# Designing a minibinder for a basic face of the ribonuclease P protein

The surface this minibinder covers is rich in lysine and arginine, with a hydrophobic patch on one helix and an exposed strand edge nearby. It belongs to the ribonuclease P protein component from Alphaproteobacteria. The 82-residue binder meets it with three helices and an acidic tail.

Target sequence: MFSKPVKIKKRPDFLRIAKNGVKEVRSGLVLQALRRETPTESNPEPAIRIGYTASKKIGKAVVRNRAKRRLRALCAELLPVEGIHGFDYVVIARFKTAGAPYQKLFNELQDALRCIKNVAD

Starting binder: DEYIEELKRILKEYIENKYDNYLEKSKDEFSEELQIEFGDFFEEIKENFFNNYDKMDLADLEIALYQILLLVGDDSDLDFDY

Here is the predicted structure of the unmutated complex.
């Protein structure tokens, strides 16, 4: 069983991922991913890190909170299975995130994660 | 359509008018090397926006806005999950 993903909370980390990461764009979300460089000798279980963000321009607080809740639920389900250890991920809410069918968002995130995995090899 | 034009107006405002916010925030938050690196990132976003103004679709604009808000926005512009 893999470790629970650790939340990214610091602005420089979001910026590093935004500048240097790969992007997978879908109608209901954007996934960014970037491999961290970590020492292997002192890191017996490298964590997946995950950040969630939404621009305040996508809607009012209720809309943004719904979008983030949906993205958190999707990532909790998909990152343990599809995520790559040692990676930082950011999922960005889009205008449609709050209102899209959950299964559509699930399929989009799964596909985006698998695309990242294929390129990482 | 109208939302796309609104995003363009907002993005242009931040690019043209908020760079001083980046300069002030970066002095307090970033090492000298990071200040240069993220300043270069700002210029890349600015150049891409103006060079591709007529060609950017909604996703392009949403991504660019997110990136600019990371650089020059205040705490009220982005929601992060703790």
């Amino acid at each position: 069983m893999f470790s629970k993903p650790v939340k990214i909370k610091k602005r420089p980390d979001f910026l590093r991922i935004a500048k240097n990461g790969v992007k997978e764009v879908r109608s209901g979300l954007v996934l960014q991913a970037l491999r961290r460089e970590t020492p292997t000798e002192s890191n017996p279980e490298p964590a997946i890190r995950i950040g969630y963000t939404a621009s305040k321009k996508i809607g009012k607080a209720v809309v943004r909170n719904r979008a983030k809740r949906r993205l958190r639920a999707l990532c909790a389900e998909l990152l343990p299975v599809e995520g790559i250890h040692g990676f930082d991920y950011v999922v960005i809410a889009r205008f449609k995130t709050a209102g899209a069918p959950y299964q559509k968002l699930f399929n989009e995130l799964q596909d985006a994660l698998r695309c990242i995995k294929n390129v990482a090899d | 359509d109208e939302y796309i034009e609104e995003l363009k107006r907002i993005l242009k405002e931040y690019i043209e008018n908020k760079y001083d916010n980046y300069l002030e925030k970066s002095k307090d938050e970033f090492s000298e090397e990071l200040q240069i690196e993220f300043g270069d990132f700002f210029e890349e976003i600015k150049e891409n926006f103006f060079n591709n103004y007529d060609k950017m679709d909604l996703a392009d604009l949403e991504i660019a806005l997110y990136q600019i808000l990371l650089l020059v926005g205040d705490d009220s512009d982005l929601d992060f999950d703790y």

All structures and outcomes here are computed from models of the interface, not measured. Each variant is compared with the parent, the best design so far. Swaps are always in the binder, and target residues are marked as such.

## 1. F30Y + L58I + L71A

F30 rests on target P12 and L15, and L58 grazes target R94. L71 covers target L15 and makes a backbone hydrogen bond to target R11.

The variant ranks lower. Y30 keeps only the proline contact, A71 hardly reaches the target, and I58 stays peripheral. Uncovering target L15 is the likely cost.

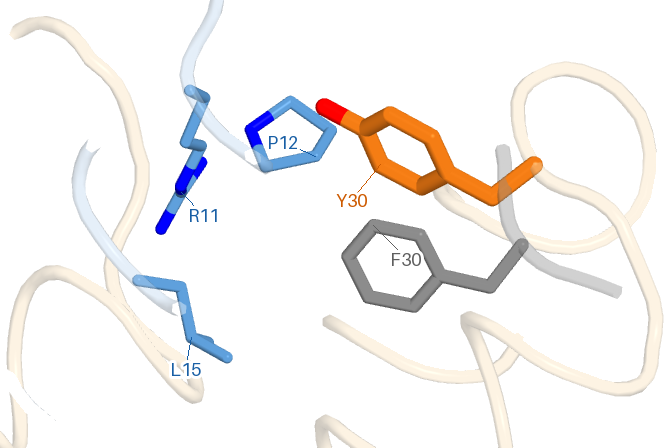
F30Y near target R11, P12 and L15, with the old side chain gray, the new one orange and target residues blue. Throughout, dashed lines are the polar contacts of just the one model drawn; a bond that most other predictions lack is treated as absent in the text.

## 2. E37K + F41H

E37 forms a salt bridge with target K19, while F41 spans target L15, A18 and K19.

Together the swaps are predicted to weaken binding. K37 puts a positive charge near its former partner, and H41 holds only that lysine. Lost charge pairing and lost hydrophobic cover could both contribute.

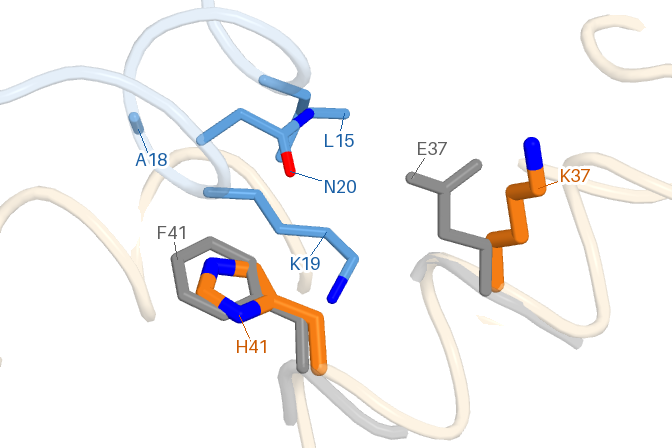
F41H and E37K beside target L15, A18, K19 and N20.

## 3. K25W + F41Q

K25 sits near the like-charged target R11, and F41 lies across target L15, A18 and K19.

This pair underperforms in silico. W25 settles against target R11 and L15, but Q41 retains only target K19, and binder E29 loses its salt bridge. The new ring apparently cannot offset those losses.

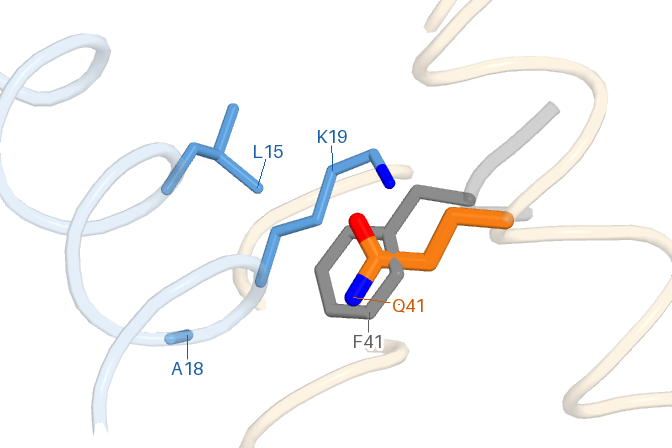
F41Q with target L15, A18 and K19.

## 4. L71H + D81E

L71 contacts target R11 and L15. D81 pairs with target K7 and R72 and bonds backbone to backbone with target Y52.

The ranking is essentially unchanged, so the parent stays. H71 preserves the leucine's contacts and E81 keeps the salt bridges and backbone bond, which probably explains the tolerance.

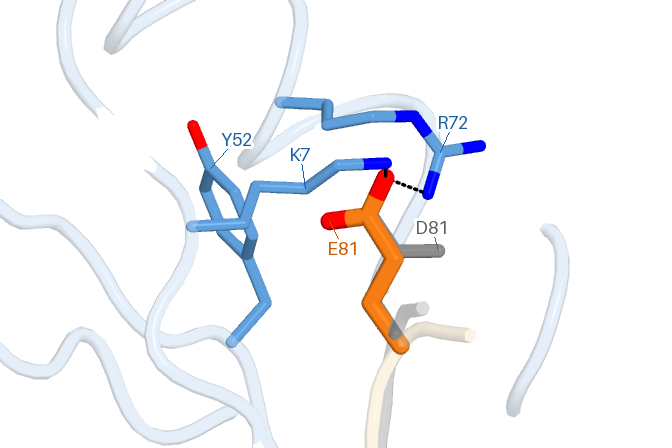
D81E among target K7, Y52 and R72.

## 5. F38Q + F41D + D81W

F38 and F41 together cover target L15, R16, A18 and K19, while D81 bridges to target K7 and R72.

The predicted loss is large. The binder cannot be placed reliably, so there are no new contacts to read. Removing helix 2's aromatic pair along with a tail charge plausibly undermines separate anchors at once.

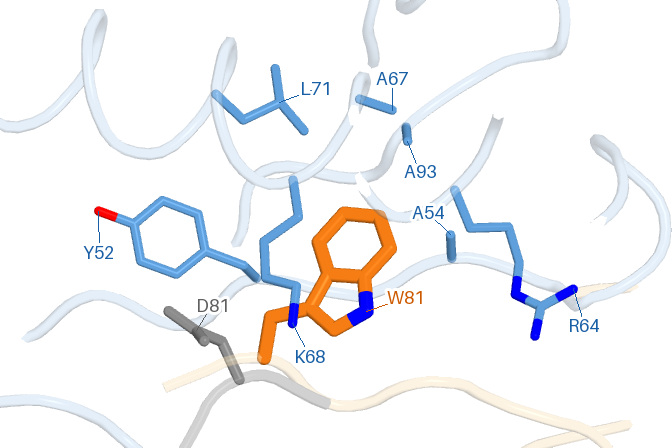
D81W with target residues including Y52, R64 and K68.

## 6. I10D + E29A

I10 leans against target K57, and E29 forms a salt bridge with target R11.

Predicted binding is about level, and neither swap is kept. D10 adds a salt bridge to target K57, as does binder E6, while A29 loses touch with the target. The gains and the loss may cancel.

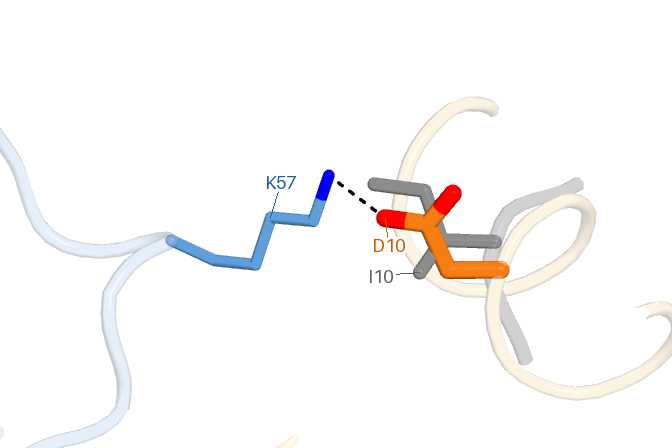
I10D next to target K57.

## 7. L69R + L71Y + D75V

L69 and D75 lightly brush target S55 and K56, respectively, and L71 meets target R11 and L15.

The combination ranks below the parent. Y71 keeps the old contacts, but R69 approaches the like-charged target K57, and V75 only skims target R11. Making the binder less negative probably suits this basic surface poorly.

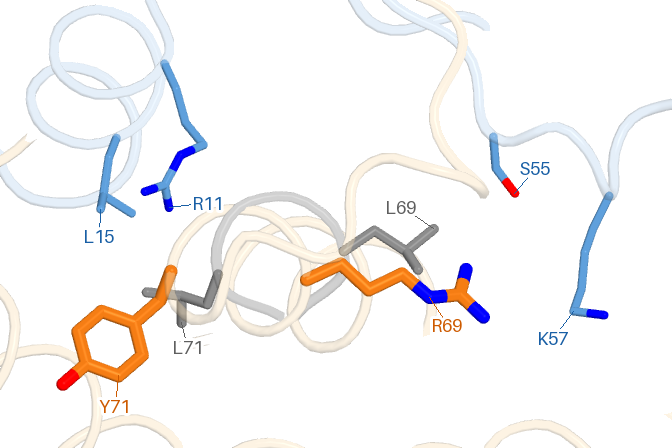
L71Y and L69R near target R11, L15, S55 and K57.

## 8. F41L + E62D + L78Q

F41 covers the target's helical patch, and L78 lies against target S55. E62 pairs with target R94 and hydrogen-bonds to the backbone of target F95.

Binding is predicted to weaken sharply. L41 reaches only target K19, the shorter D62 keeps just its salt bridge, and Q78 makes glancing contacts. The interface seems to loosen at every changed site.

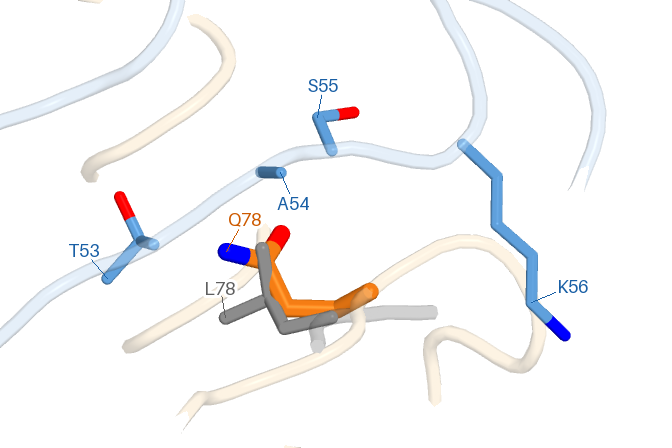
L78Q alongside target T53, A54, S55 and K56.

## 9. F41L + L58I + D77Y

F41 spans target L15, A18 and K19, L58 skirts target R94, and D77 shares a backbone hydrogen bond with target K56.

The result is a predicted loss. Y77 keeps that bond and adds contact with target K57, and I58 changes little. L41 again misses target L15 and A18, making it a likely contributor.

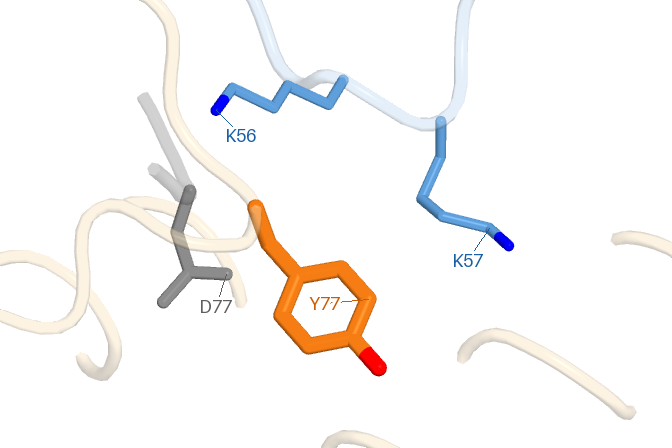
D77Y beside target K56 and K57.

## 10. Y3F + E62D + L70M

Y3 touches target F95, and E62 engages target R94 and F95. L70 nestles against target F14 and L15, with a backbone bond to target R11.

These conservative swaps rank lower. F3 and M70 keep their contacts, but D62 loses the hydrogen bond to target F95, and binder F41 slips off target L15. Small shifts in fit may be responsible.

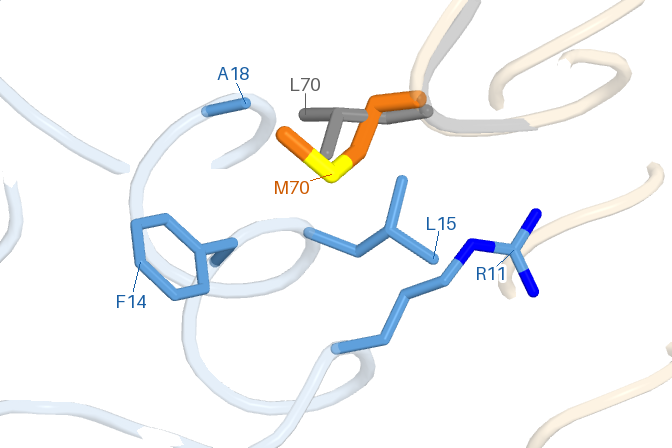
L70M against target R11, F14, L15 and A18.

## 11. K25Q + F38H + A59S

K25 is close to target R11, F38 lies along target L15, R16 and K19, and A59 just reaches target V25 and R94.

In silico, the variant underperforms. Q25 has no lasting contact, S59 stays marginal, and H38 merely grazes target L15. Losing the phenylalanine's broad contact probably outweighs any relief of charge repulsion.

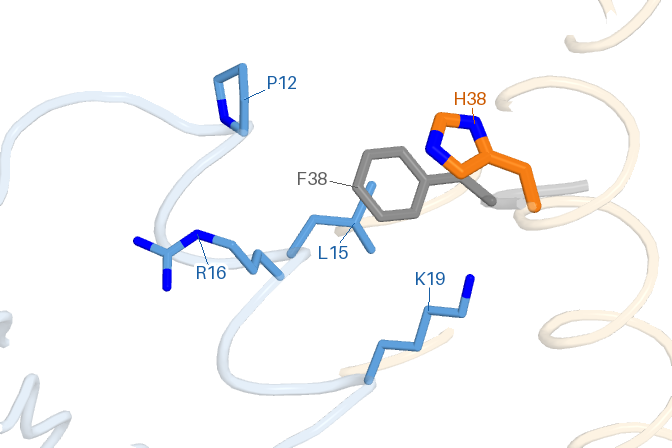
F38H near target P12, L15, R16 and K19.

## 12. F41I + L58F

F41 sits over target L15, A18 and K19, while L58 has little contact with target R94.

This variant ranks far lower. I41 keeps only target K19, F58 gains nothing, and binder E29's salt bridge disappears. Hydrophobicity alone seems insufficient at position 41, although the bulkier F58 might also disturb the binder's fold.

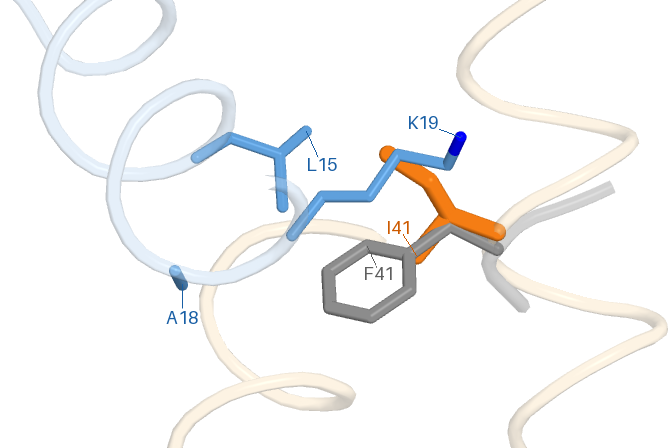
F41I facing target L15, A18 and K19.

## 13. D77E + Y82F

D77 and Y82 make backbone hydrogen bonds with target K56 and K7, respectively.

The pair is predicted to strengthen binding, and this variant becomes the parent. E77 keeps its bond, while F82 only brushes target K7. The contacts do not explain the gain.

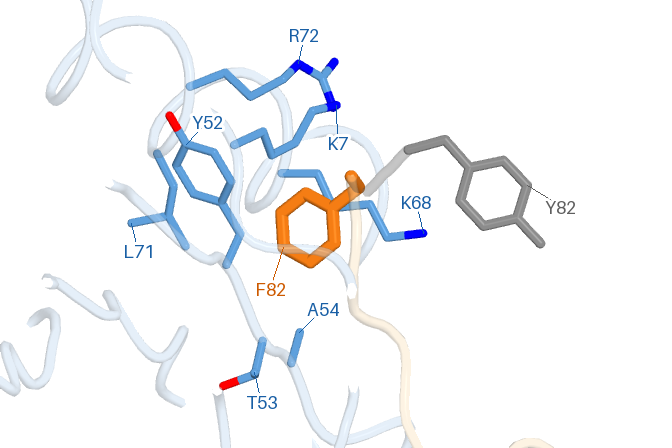
Y82F near target K7, Y52 and R72, with the old binder overlaid on the new pose.

## 14. F30Y + Q67F + L70H

F30 contacts target P12 and L15, and Q67 skims target L15, A18 and Q32. L70 sits against target F14 and L15.

A large predicted loss follows. Y30 and H70 keep their partners, and F67 presses onto target L15 and A18, though binder E29's salt bridge goes. Burying a polar histidine or crowding the patch could be costly despite the preserved contacts.

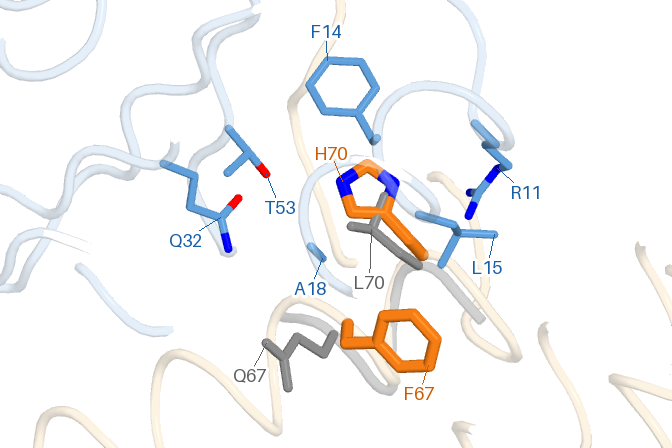
L70H and Q67F by target R11, F14, L15 and A18.

## 15. E62L + F82Y

E62 holds a salt bridge with target R94, and F82 lightly touches target K7.

The variant falls below its parent. L62 trades the salt bridge for contact with target F95, and the restored Y82 meets target K9. The missing charge is a plausible cause, but the reversal at 82 may also count.

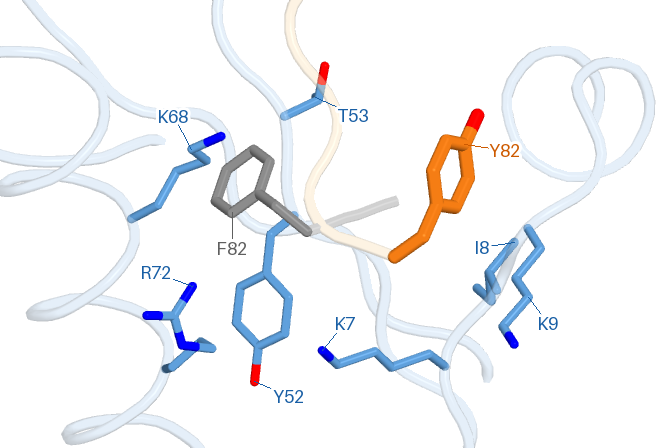
F82Y near target K7, I8 and K9.

## 16. I10D + K25V + S76D

I10 rests on target K57, K25 has no persistent contact, and S76 makes a backbone hydrogen bond to target K56.

This set outperforms the parent in silico and is carried forward. D10 forms a salt bridge with target K57, V25 grazes target R11, and D76 keeps the backbone bond. Every swap makes the binder more negative, which likely suits the target. Unlike in variant 6, E29 is retained alongside D10.

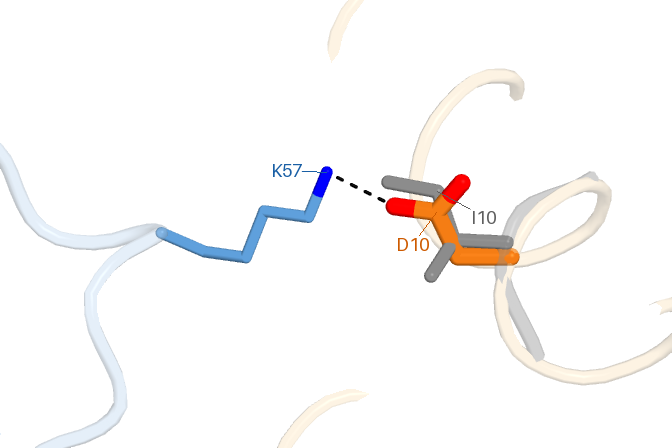
I10D with target K57.

## 17. F30L + F41M + E62M

F30 now covers target R11, P12 and L15. F41 spans target L15, A18 and K19, and E62 pairs with target R94.

Predicted binding drops steeply. M41 preserves the old contacts, but L30 comes away from the target and M62 exchanges its salt bridge for contact with target F95. The changes at 30 and 62 are the more visible suspects.

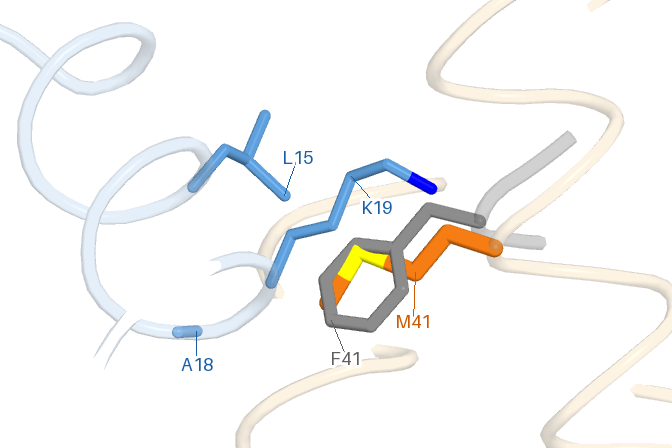
F41M over target L15, A18 and K19.

## 18. F41D + L69Y

F41 shields target L15, A18 and K19, while L69 sits at the fringe of target R11 and S55.

The design ranks much lower. D41 gains a salt bridge with target K19 but leaves the hydrophobic residues. Y69 edges toward target K57, which loses its salt bridges with binder E6 and D10. Extra negative charge seems a poor substitute for hydrophobic cover.

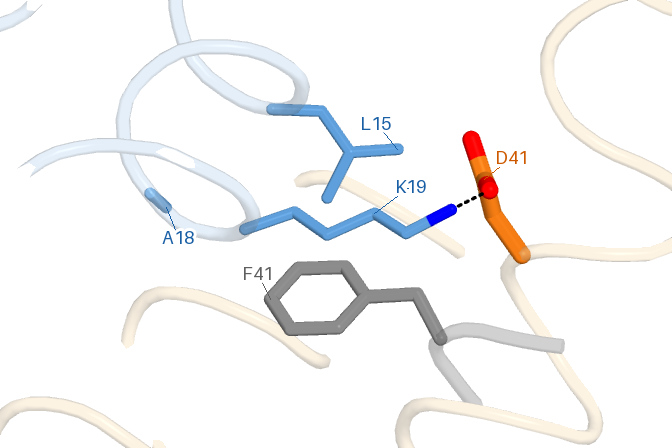
F41D near target L15, A18 and K19.

## 19. E77D + F80D

E77 bonds to the backbone of target K56, and F80 fits against target F14 and T53.

The swaps are predicted to weaken binding. D77 pairs with target R64 and K68, and D80 with target K68, while binder D79 loses its backbone bond to target A54. Without the aromatic anchor, the tail probably slides out of register.

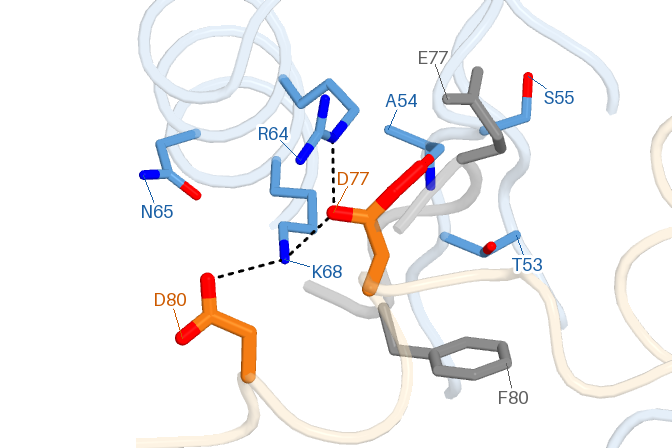
E77D and F80D near target T53, A54, R64 and K68, with the old binder overlaid on the new pose.

## What this target wants from a binder

The best design is variant 16, carrying I10D + K25V + S76D + D77E + Y82F. It ranks far above the start, with a confidently predicted interface.

Final binder: DEYIEELKRDLKEYIENKYDNYLEVSKDEFSEELQIEFGDFFEEIKENFFNNYDKMDLADLEIALYQILLLVGDDDELDFDF

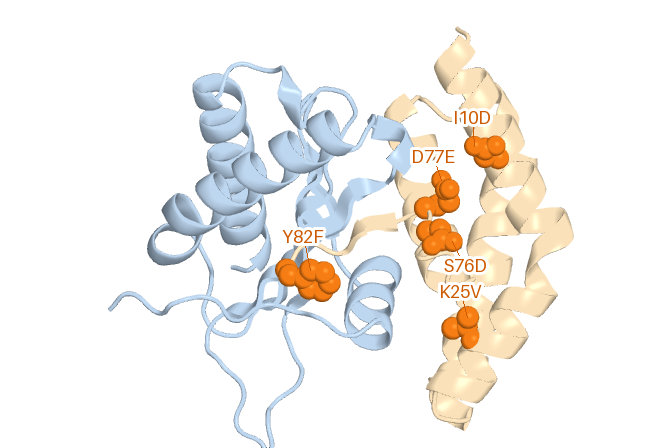
The final complex, with the target pale blue, the binder pale orange and side chains changed from the start as orange spheres.

Swaps always came in groups, so individual preferences are inferences. The predictions favor a hydrophobic center: binder F30, F38, F41 and L70 around target L15, and binder F80 against target F14 and T53. Every variant replacing one of these ranks lower. Binder I63 and Y66 also lie against the target's strands but are untested.

Around that center, the models favor acids: binder E6 and D10 for target K57, E29 and D75 for target R11, E62 for target R94, and D79 for target R64 and K68. Binder E77, D79 and D81 also bond to the target's backbone, so the tail's register appears worth preserving.

The predictions argue against adding positive charge, shrinking the central side chains or replacing the anchoring phenylalanines with polar residues, even when that creates a salt bridge.